Biochemist: What is the target, and where does the binder sit?

Structural biologist: It is an EthD family reductase from Alphaproteobacteria, possibly just one domain. The binder, a nanobody, is modelled against a helix, the loop after it and a nearby strand. All structures and outcomes here are computed predictions, plausible but never measured.

Biochemist: The target sequence is: MAVAQLLVYSNPAAGKEAEYNRWYDEQHIPDLLKIPGVVAAQRFTTDGGEWSYVTVYELDTADQAMVMEGIQSRVDTPAMVMSDAIDLETVKMVFCAAASPRQSR

The starting nanobody is: QVQLVESGGGLVRTGGSLRLSCAASGSINRDYIFKWYRQAPGLQREWIATISSRGMEAYASSVEGRFTGSRENEETVYLYLNNLEPEDTAVYYCEVFNLKSKKSYWGQGTQVTVSS

Predicted complex (target, then binder):
């Protein structure tokens, strides 16, 4: 059961949106799912603003520092292959803890 | 060898704002990332934000929406502390971490005190 989320906002580099989406779906998400604590992921588009995309990662841990260390230790290694198609200067990562019980219809 | 100096701490009223800075000197390159921590009296040091050399920003849930980091250049980052509450009172530390060598360098800390 997920106890937290990590939201990652990002943009494709200019002119590289198709490559960005392919890399994200086929390479990046599978790499992130191997990080201890990361148990699911789904990508969304936005309605404009500063970011065109957001990825929601479901976490089974409340230890945000551990997840961040998992990312940092893997970036630009074979465990997490990066792409020039993502605009790294605009990437924002936000950890979220539950403020309420899950509500559903 | 890398040397770090945090600054910008001080006394502020509840609801106030501060800007902390972390300035690194020495051999800094793109392999280094900046990390912010804080330690309140009697508690363990808490990671609160990371700002990578590539512009990525990450925030702990305890500070998201209130604290914002920015990177001025390869050697200097800021942390904007907004809507401060007494529980934000702590010594704030900057760490520079080399992604390849796994070496860390720490500053001396800067005190932030939030009064009611």
């Amino acid at each position: 059961m997920a106890v937290a989320q990590l939201l990652v906002y990002s943009n494709p580099a200019a002119g590289k949106e198709a490559e960005y989406n392919r890399w994200y779906d086929e390479q990046h998400i599978p790499d992130l799912l191997k990080i201890p604590g990361v148990v699911a992921a789904q990508r969304f588009t936005t309605d404009g603003g500063e970011w065109s995309y957001v990825t929601v990662y479901e976490l089974d841990t409340a230890d945000q520092a551990m997840v961040m260390e998992g990312i940092q230790s893997r970036v630009d290694t074979p465990a997490m292959v990066m792409s020039d198609a993502i605009d790294l200067e605009t990437v924002k990562m936000v950890f979220c803890a539950a403020a309420s019980p899950r509500q559903s219809r | 060898q890398v040397q770090l100096v945090e600054s910008g701490g001080g006394l502020v009223r509840t609801g106030g704002s501060l800007r902390l800075s972390c300035a690194a000197s020495g051999s800094i390159n793109r392999d280094y990332i900046f990390k912010w921590y804080r330690q309140a009296p009697g508690l363990q040091r808490e990671w609160i934000a990371t700002i990578s050399s590539r512009g990525m920003e990450a925030y702990a849930s305890s500070v998201e929406g209130r604290f914002t980091g920015s990177r001025e250049n390869e050697e200097t980052v800021y942390l904007y502390l907004n809507n401060l509450e007494p529980e934000d009172t702590a010594v704030y530390y900057c760490e520079v971490f080399n992604l390849k060598s796994k070496k860390s360098y720490w500053g001396q800390g800067t005190q932030v005190t939030v009064s009611s």

With each chain numbered sequentially, not by an antibody scheme, what does the starting interface look like?

Structural biologist: The binder's Glu57 and Tyr59 make backbone hydrogen bonds along the target's Val91, Met93 and Phe95. Its framework Trp47 rests against the target's Gln64, Ala65, Met68 and Phe95, and its Lys35 forms a salt bridge with the target's Glu69.

Biochemist: Take tryptophan in place of Ile33 and proline in place of Thr50, which pack against the target's Gln72 and Met68 respectively. How does this mutant rank against the start?

Structural biologist: The start is predicted to bind far more strongly. The mutant has no reliable placement; tryptophan may be too bulky, or proline may distort the binder's strand.

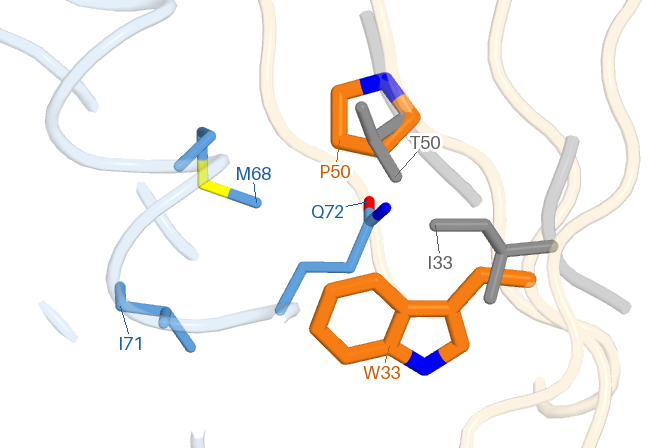
Tryptophan at 33 and proline at 50 near the target's Met68, Ile71 and Gln72, with old side chains gray, new ones orange and target residues blue. Dashes in these pictures mark polar contacts in a single prediction; the text counts only contacts that most of the models share.

Biochemist: Does tyrosine in place of Ile33, with proline in place of Tyr59, strengthen binding? Besides its backbone bonds, Tyr59 leans on the target's Lys92.

Structural biologist: No, predicted binding gets much weaker, and the docking is uncertain. Proline lacks an amide hydrogen, so it probably disrupts the strand pairing.

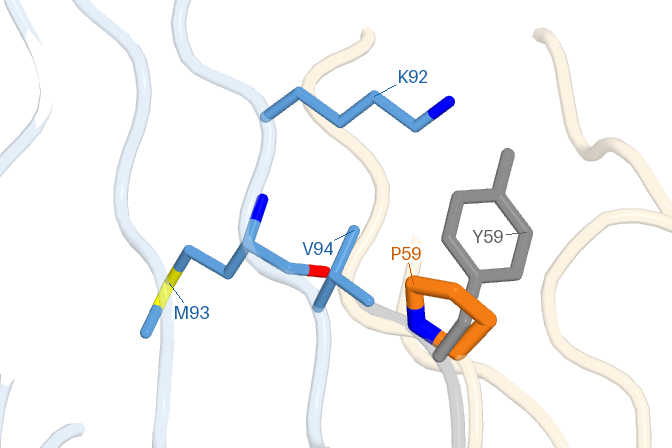
Proline at 59, overlaid on the earlier pose, with the target's Lys92, Met93 and Val94.

Biochemist: Try phenylalanine in place of Tyr59 and arginine in place of Lys102, which grazes the target's Ser73. Does the mutant hold on as well?

Structural biologist: No, it is expected to hold on far less well. Both substitutions are conservative, and without a trustworthy pose the contacts offer no explanation.

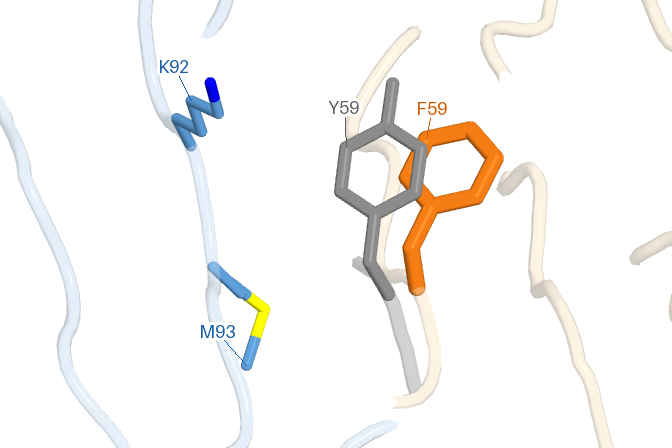
Phenylalanine at 59 with the target's Lys92 and Met93.

Biochemist: How does binding shift with arginine in place of Ile33, beside the target's Gln72, and aspartate in place of Glu57, whose backbone pairs with the target's Val91 and Met93?

Structural biologist: Sharply downward in the prediction, with no settled pose. Aspartate suits strands poorly, and arginine puts a charge at a packing position; either could matter.

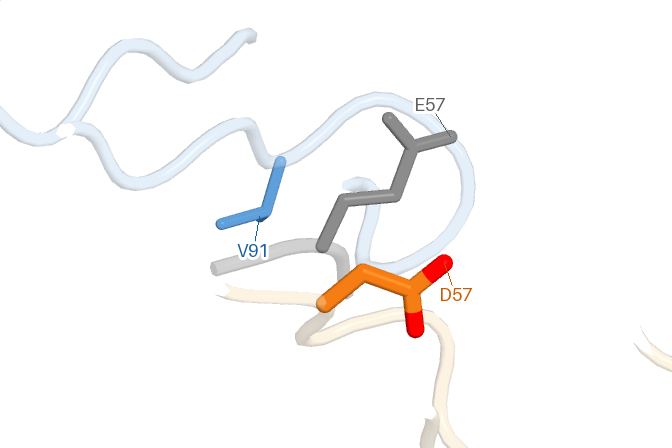
Aspartate at 57 with the target's Val91.

Biochemist: Rank arginine in place of Glu57 plus phenylalanine in place of Tyr59, both strand-pairing positions, against the start.

Structural biologist: The start is predicted to bind more strongly, and the mutant cannot be placed with confidence. Phe59 appears in another weaker mutant, so I suspect the missing hydroxyl.

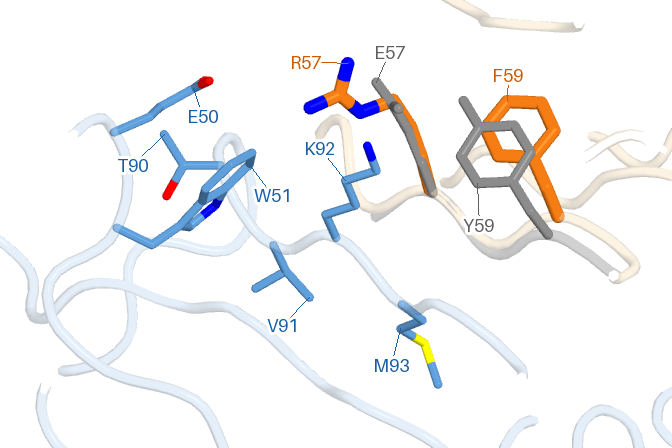
Arginine at 57 and phenylalanine at 59 with the target's Glu50, Trp51 and Thr90 through Met93.

Biochemist: Does arginine in place of both the strand-pairing Glu57 and Lys102, near the target's Ser73, strengthen binding?

Structural biologist: Yes, predicted binding is much stronger, making this the best design so far. Arg57 keeps the backbone bonds, while Arg102 brushes the target's Gln72 and Ser73. Reversing the charge at 57 may suit the target's nearby Glu50 and Glu89. Each arginine fared poorly alongside Phe59, which adds to the suspicion of that substitution.

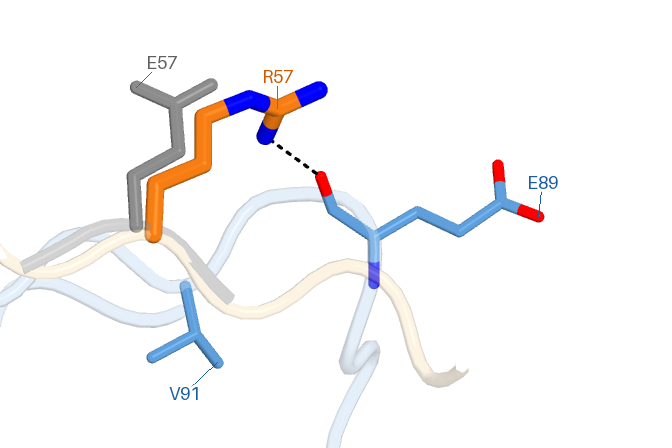
Arginine at 57 with the target's Glu89 and Val91.

Biochemist: Building on that, take valine in place of Thr50 and phenylalanine in place of Gly55. Thr50 now only skims the target's Met68, and Gly55 its Leu88, Glu89 and Val91. Does the mutant hold on as well?

Structural biologist: No, its modelled hold is far poorer, and its position is uncertain. Valine is about threonine's size, so the likelier problem is a ring where glycine had no side chain.

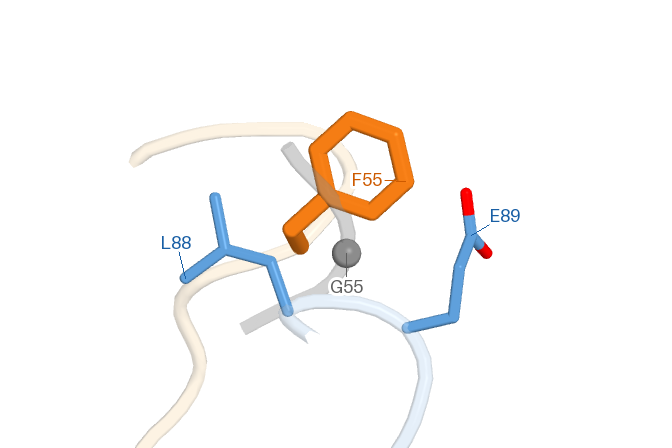
Phenylalanine at 55 with the target's Leu88 and Glu89.

Biochemist: How does binding shift with leucine in place of Ile33 and phenylalanine in place of Tyr59, which lie against the target's Gln72 and Lys92?

Structural biologist: Steeply downward, by the prediction. Yet both positions keep their contacts, and Arg102 gains a hydrogen bond to the backbone of the target's Gln72. The contacts don't explain the loss, though Phe59 is again present.

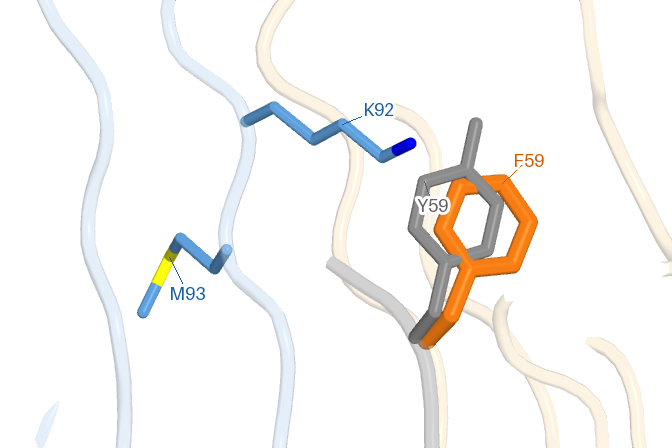
Phenylalanine at 59 beside the target's Lys92 and Met93.

Biochemist: Arg54 forms a salt bridge with the target's Asp76 and packs against its Leu88, which Gly55 grazes. Rank tryptophan in place of Arg54 plus tyrosine in place of Gly55.

Structural biologist: The best design so far is predicted to bind far more strongly. No dependable pose emerges; adjacent large rings may crowd this turn, and tryptophan cannot form the salt bridge.

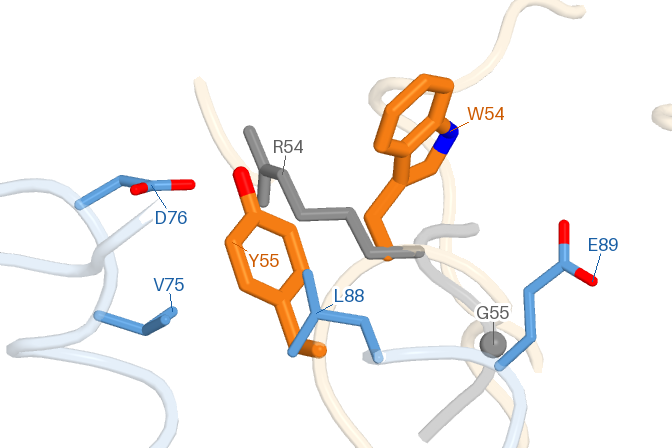
Tryptophan at 54 and tyrosine at 55, overlaid on the earlier pose, with the target's Val75, Asp76, Leu88 and Glu89.

Biochemist: Does histidine in place of both Gly55, near the target's Leu88, and Phe97, which packs against its Gln72, strengthen binding?

Structural biologist: No, computed binding is much weaker, with no clear docking. Position 55 may lack room for a ring, and histidine offers less nonpolar surface at 97.

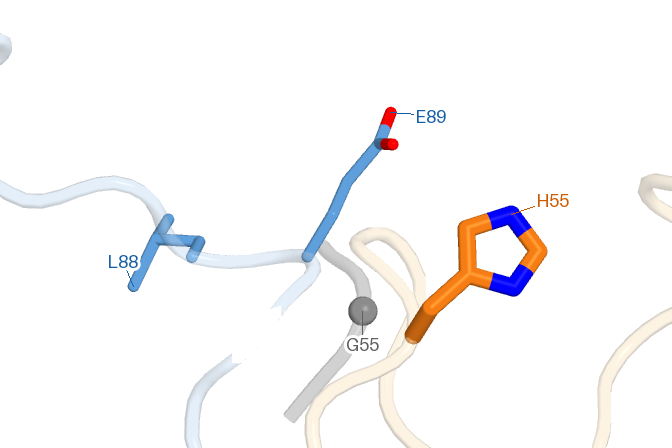
Histidine at 55, overlaid on the earlier pose, with the target's Leu88 and Glu89.

Biochemist: Consider tyrosine in place of Ile33, against the target's Gln72, and histidine in place of the strand-pairing Arg57. Does it hold on as well?

Structural biologist: No, it is predicted to hold on less well. Tyr33 still meets the target's Gln72, but His57 keeps the backbone bond to its Met93 and loses the one to Val91. That frayed pairing, or the lost charge, may outweigh gains elsewhere, such as Arg54 bonding to the backbone of the target's Glu89.

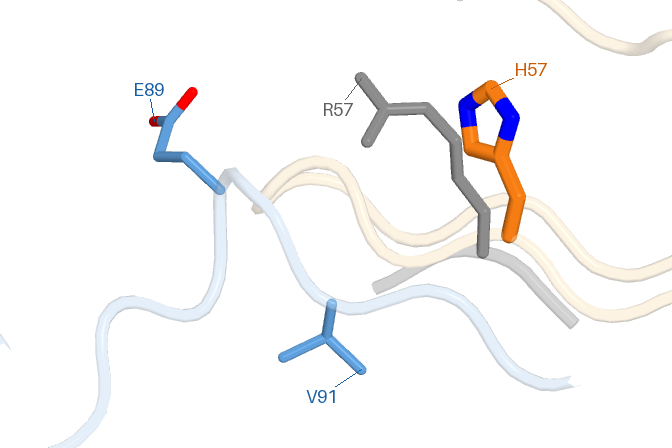
Histidine at 57 with the target's Glu89 and Val91.

Biochemist: How does binding shift with glycine in place of Met56 and valine in place of Arg57? Both engage the target's Val91 and Met93, Met56 by packing and Arg57 through its backbone.

Structural biologist: Far downward in the model, and the pose is unresolved. Glycine presumably strips away nonpolar packing, while valine removes the positive charge.

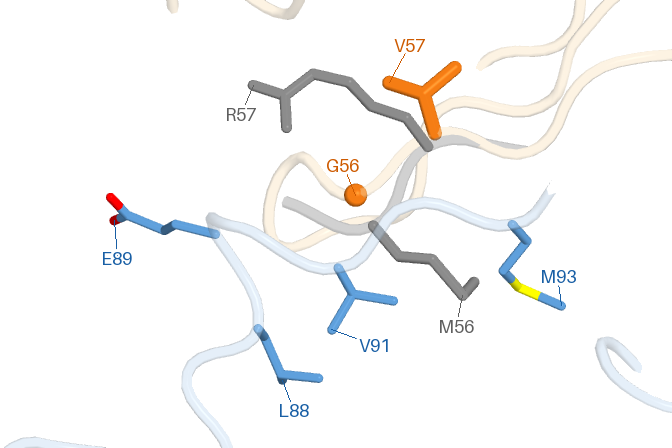
Glycine at 56 and valine at 57, overlaid on the earlier pose, with the target's Leu88, Glu89, Val91 and Met93.

Biochemist: Rank leucine in place of Ile33 plus lysine in place of Arg54. The old residues touch the target's Gln72, and its Asp76 and Leu88, respectively.

Structural biologist: The mutant is predicted to be stronger and becomes the best design so far. Lys54 gives up the salt bridge but stays on the target's Leu88 and bonds backbone to backbone with its Glu89. Leu33 keeps its contact, Lys35 now packs against the target's Gln72, and Arg102 bonds to the backbone of the target's Gln72 and Val75. The pair may let the binder seat more closely.

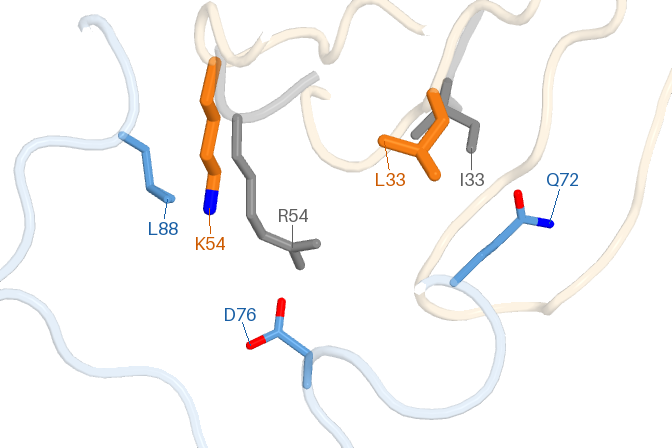
Leucine at 33 and lysine at 54 with the target's Gln72, Asp76 and Leu88.

Biochemist: From there, does tryptophan in place of Phe97, with leucine in place of Asn98, strengthen binding? Phe97 rests on the target's Gln72; Asn98 has no lasting contact.

Structural biologist: Yes, predicted binding strengthens, and both are carried forward. Trp97 lies on the same glutamine, perhaps covering it better. Leu98 makes no stable contact either, so any effect is probably indirect. Trp47 loses touch with the target's Gln64.

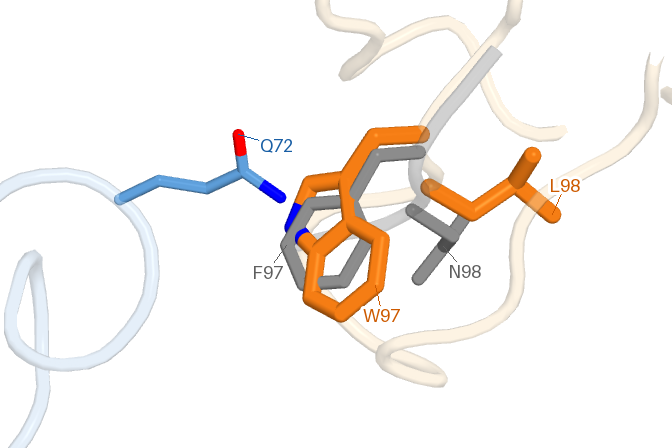
Tryptophan at 97 and leucine at 98 with the target's Gln72.

Biochemist: With arginine in place of Gly55, near the target's Glu89, and aspartate in place of Tyr59, on its Lys92, does the mutant hold on as well?

Structural biologist: No, the expected hold is far weaker, with no credible placement. The charges look complementary, but losing glycine's compactness or tyrosine's ring probably costs more.

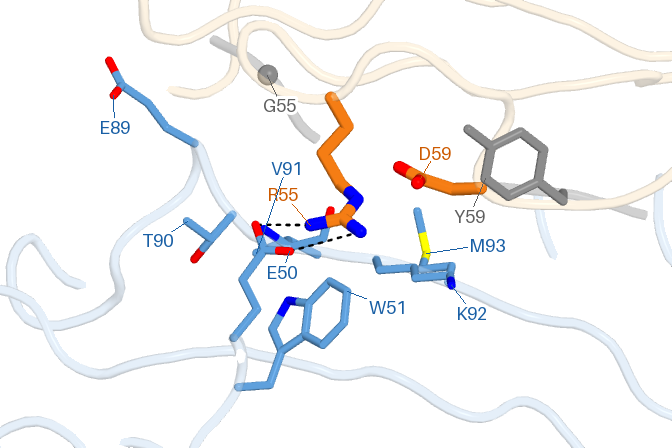
Arginine at 55 and aspartate at 59 with the target's Glu50, Trp51 and Glu89 through Met93.

Biochemist: How does binding shift with isoleucine in place of Arg57 and phenylalanine in place of Trp97? Arg57 by now has a salt bridge to the target's Glu50, and Trp97 covers its Gln72.

Structural biologist: It is predicted to drop a long way. The backbone bonds and the glutamine contact persist, and Trp47 regains the target's Gln64, but the salt bridge goes. The lost charge and the smaller ring could both contribute.

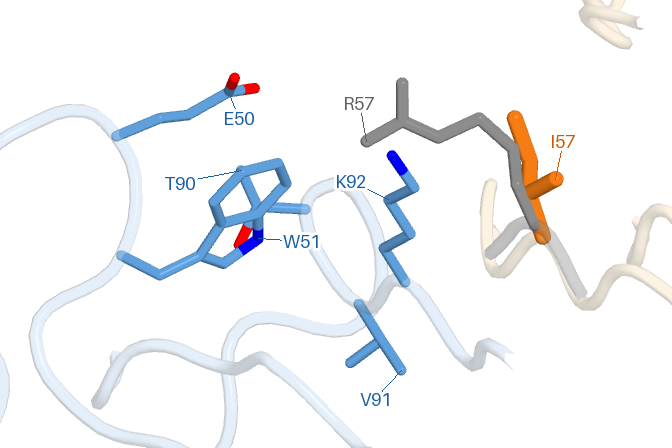
Isoleucine at 57 with the target's Glu50, Trp51, Thr90, Val91 and Lys92.

Biochemist: Rank lysine in place of that salt-bridging Arg57 plus valine in place of Leu99, which just reaches the target's Val75.

Structural biologist: The mutant appears stronger in the prediction and is the new best design so far. Lys57 keeps the backbone bonds without the salt bridge, so that bridge seems dispensable. Val99 nestles against the target's Val75 and Asp76, and salt bridges appear from the binder's Lys100 to the target's Asp76 and the binder's Glu64 to the target's Lys92. Smaller valine may let CDR3 approach more closely.

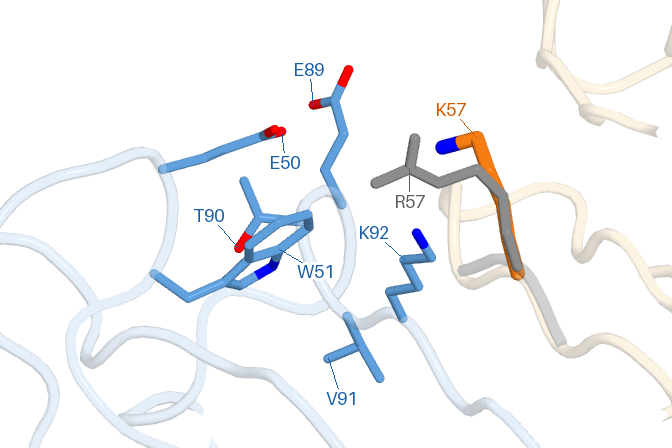
Lysine at 57 with the target's Glu50, Trp51 and Glu89 through Lys92.

Biochemist: Does isoleucine in place of Leu33, on the target's Gln72, with serine in place of Lys100, paired with its Asp76, strengthen binding?

Structural biologist: No, predicted binding weakens. Ile33 keeps its contact and Thr50 gains the target's Met68, but Ser100 has no steady partner. Val99 loses its packing, and Arg102 its bond to the target's Gln72. Lys100 may anchor that loop, although position 33 changes too.

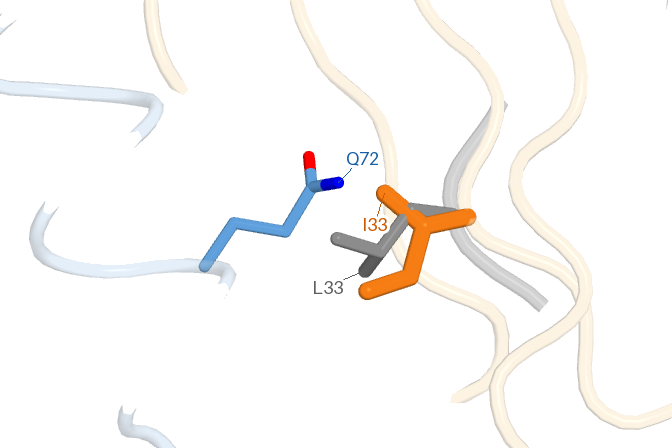
Isoleucine at 33 with the target's Gln72.

Biochemist: Which design comes out best overall?

Structural biologist: The one carrying Leu33, Lys54, Lys57, Trp97, Leu98, Val99 and Arg102. It is predicted to bind far better than the start, with a confidently modelled interface.

Its sequence is: QVQLVESGGGLVRTGGSLRLSCAASGSINRDYLFKWYRQAPGLQREWIATISSKGMKAYASSVEGRFTGSRENEETVYLYLNNLEPEDTAVYYCEVWLVKSRKSYWGQGTQVTVSS

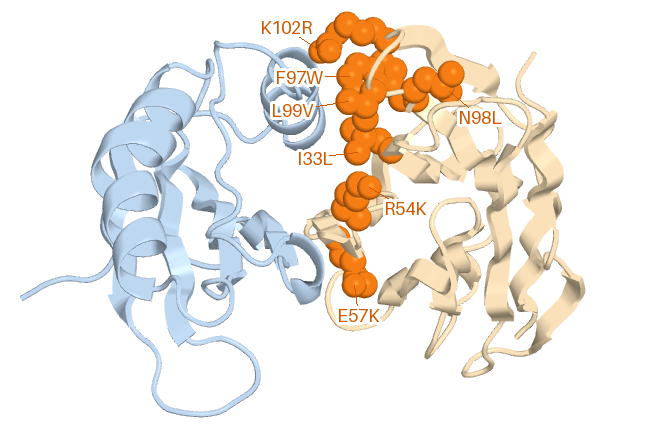
The whole final complex, target pale blue and binder pale orange, with side chains that differ from the start as orange spheres.

Biochemist: So what does this target want from a binder?

Structural biologist: The predictions favor backbone pairing with the target's Val91, Met93 and Phe95, supplied by binder positions 57 and 59, with lysine or arginine at 57 and tyrosine at 59. The binder's Trp47, Met56 and Ala58 provide nonpolar cover around the target's Met68 and that strand, while Leu33 and Trp97 pack against the target's Gln72.

Around that core, they favor complementary charges: the binder's Lys35, Arg71 and Lys100 meet the target's Glu69, Glu89 and Asp76, and its Glu64 meets the target's Lys92. In CDR3, a compact Val99 and an Arg102 that reaches the target's backbone suit the helix end and adjoining loop.

Since substitutions come in pairs, individual credit is inferred. Still, the predictions argue against bulky side chains in place of Gly55, proline in the binder's strands, aromatics at 33, an uncharged or acidic residue at 57, and replacing Tyr59, even with phenylalanine.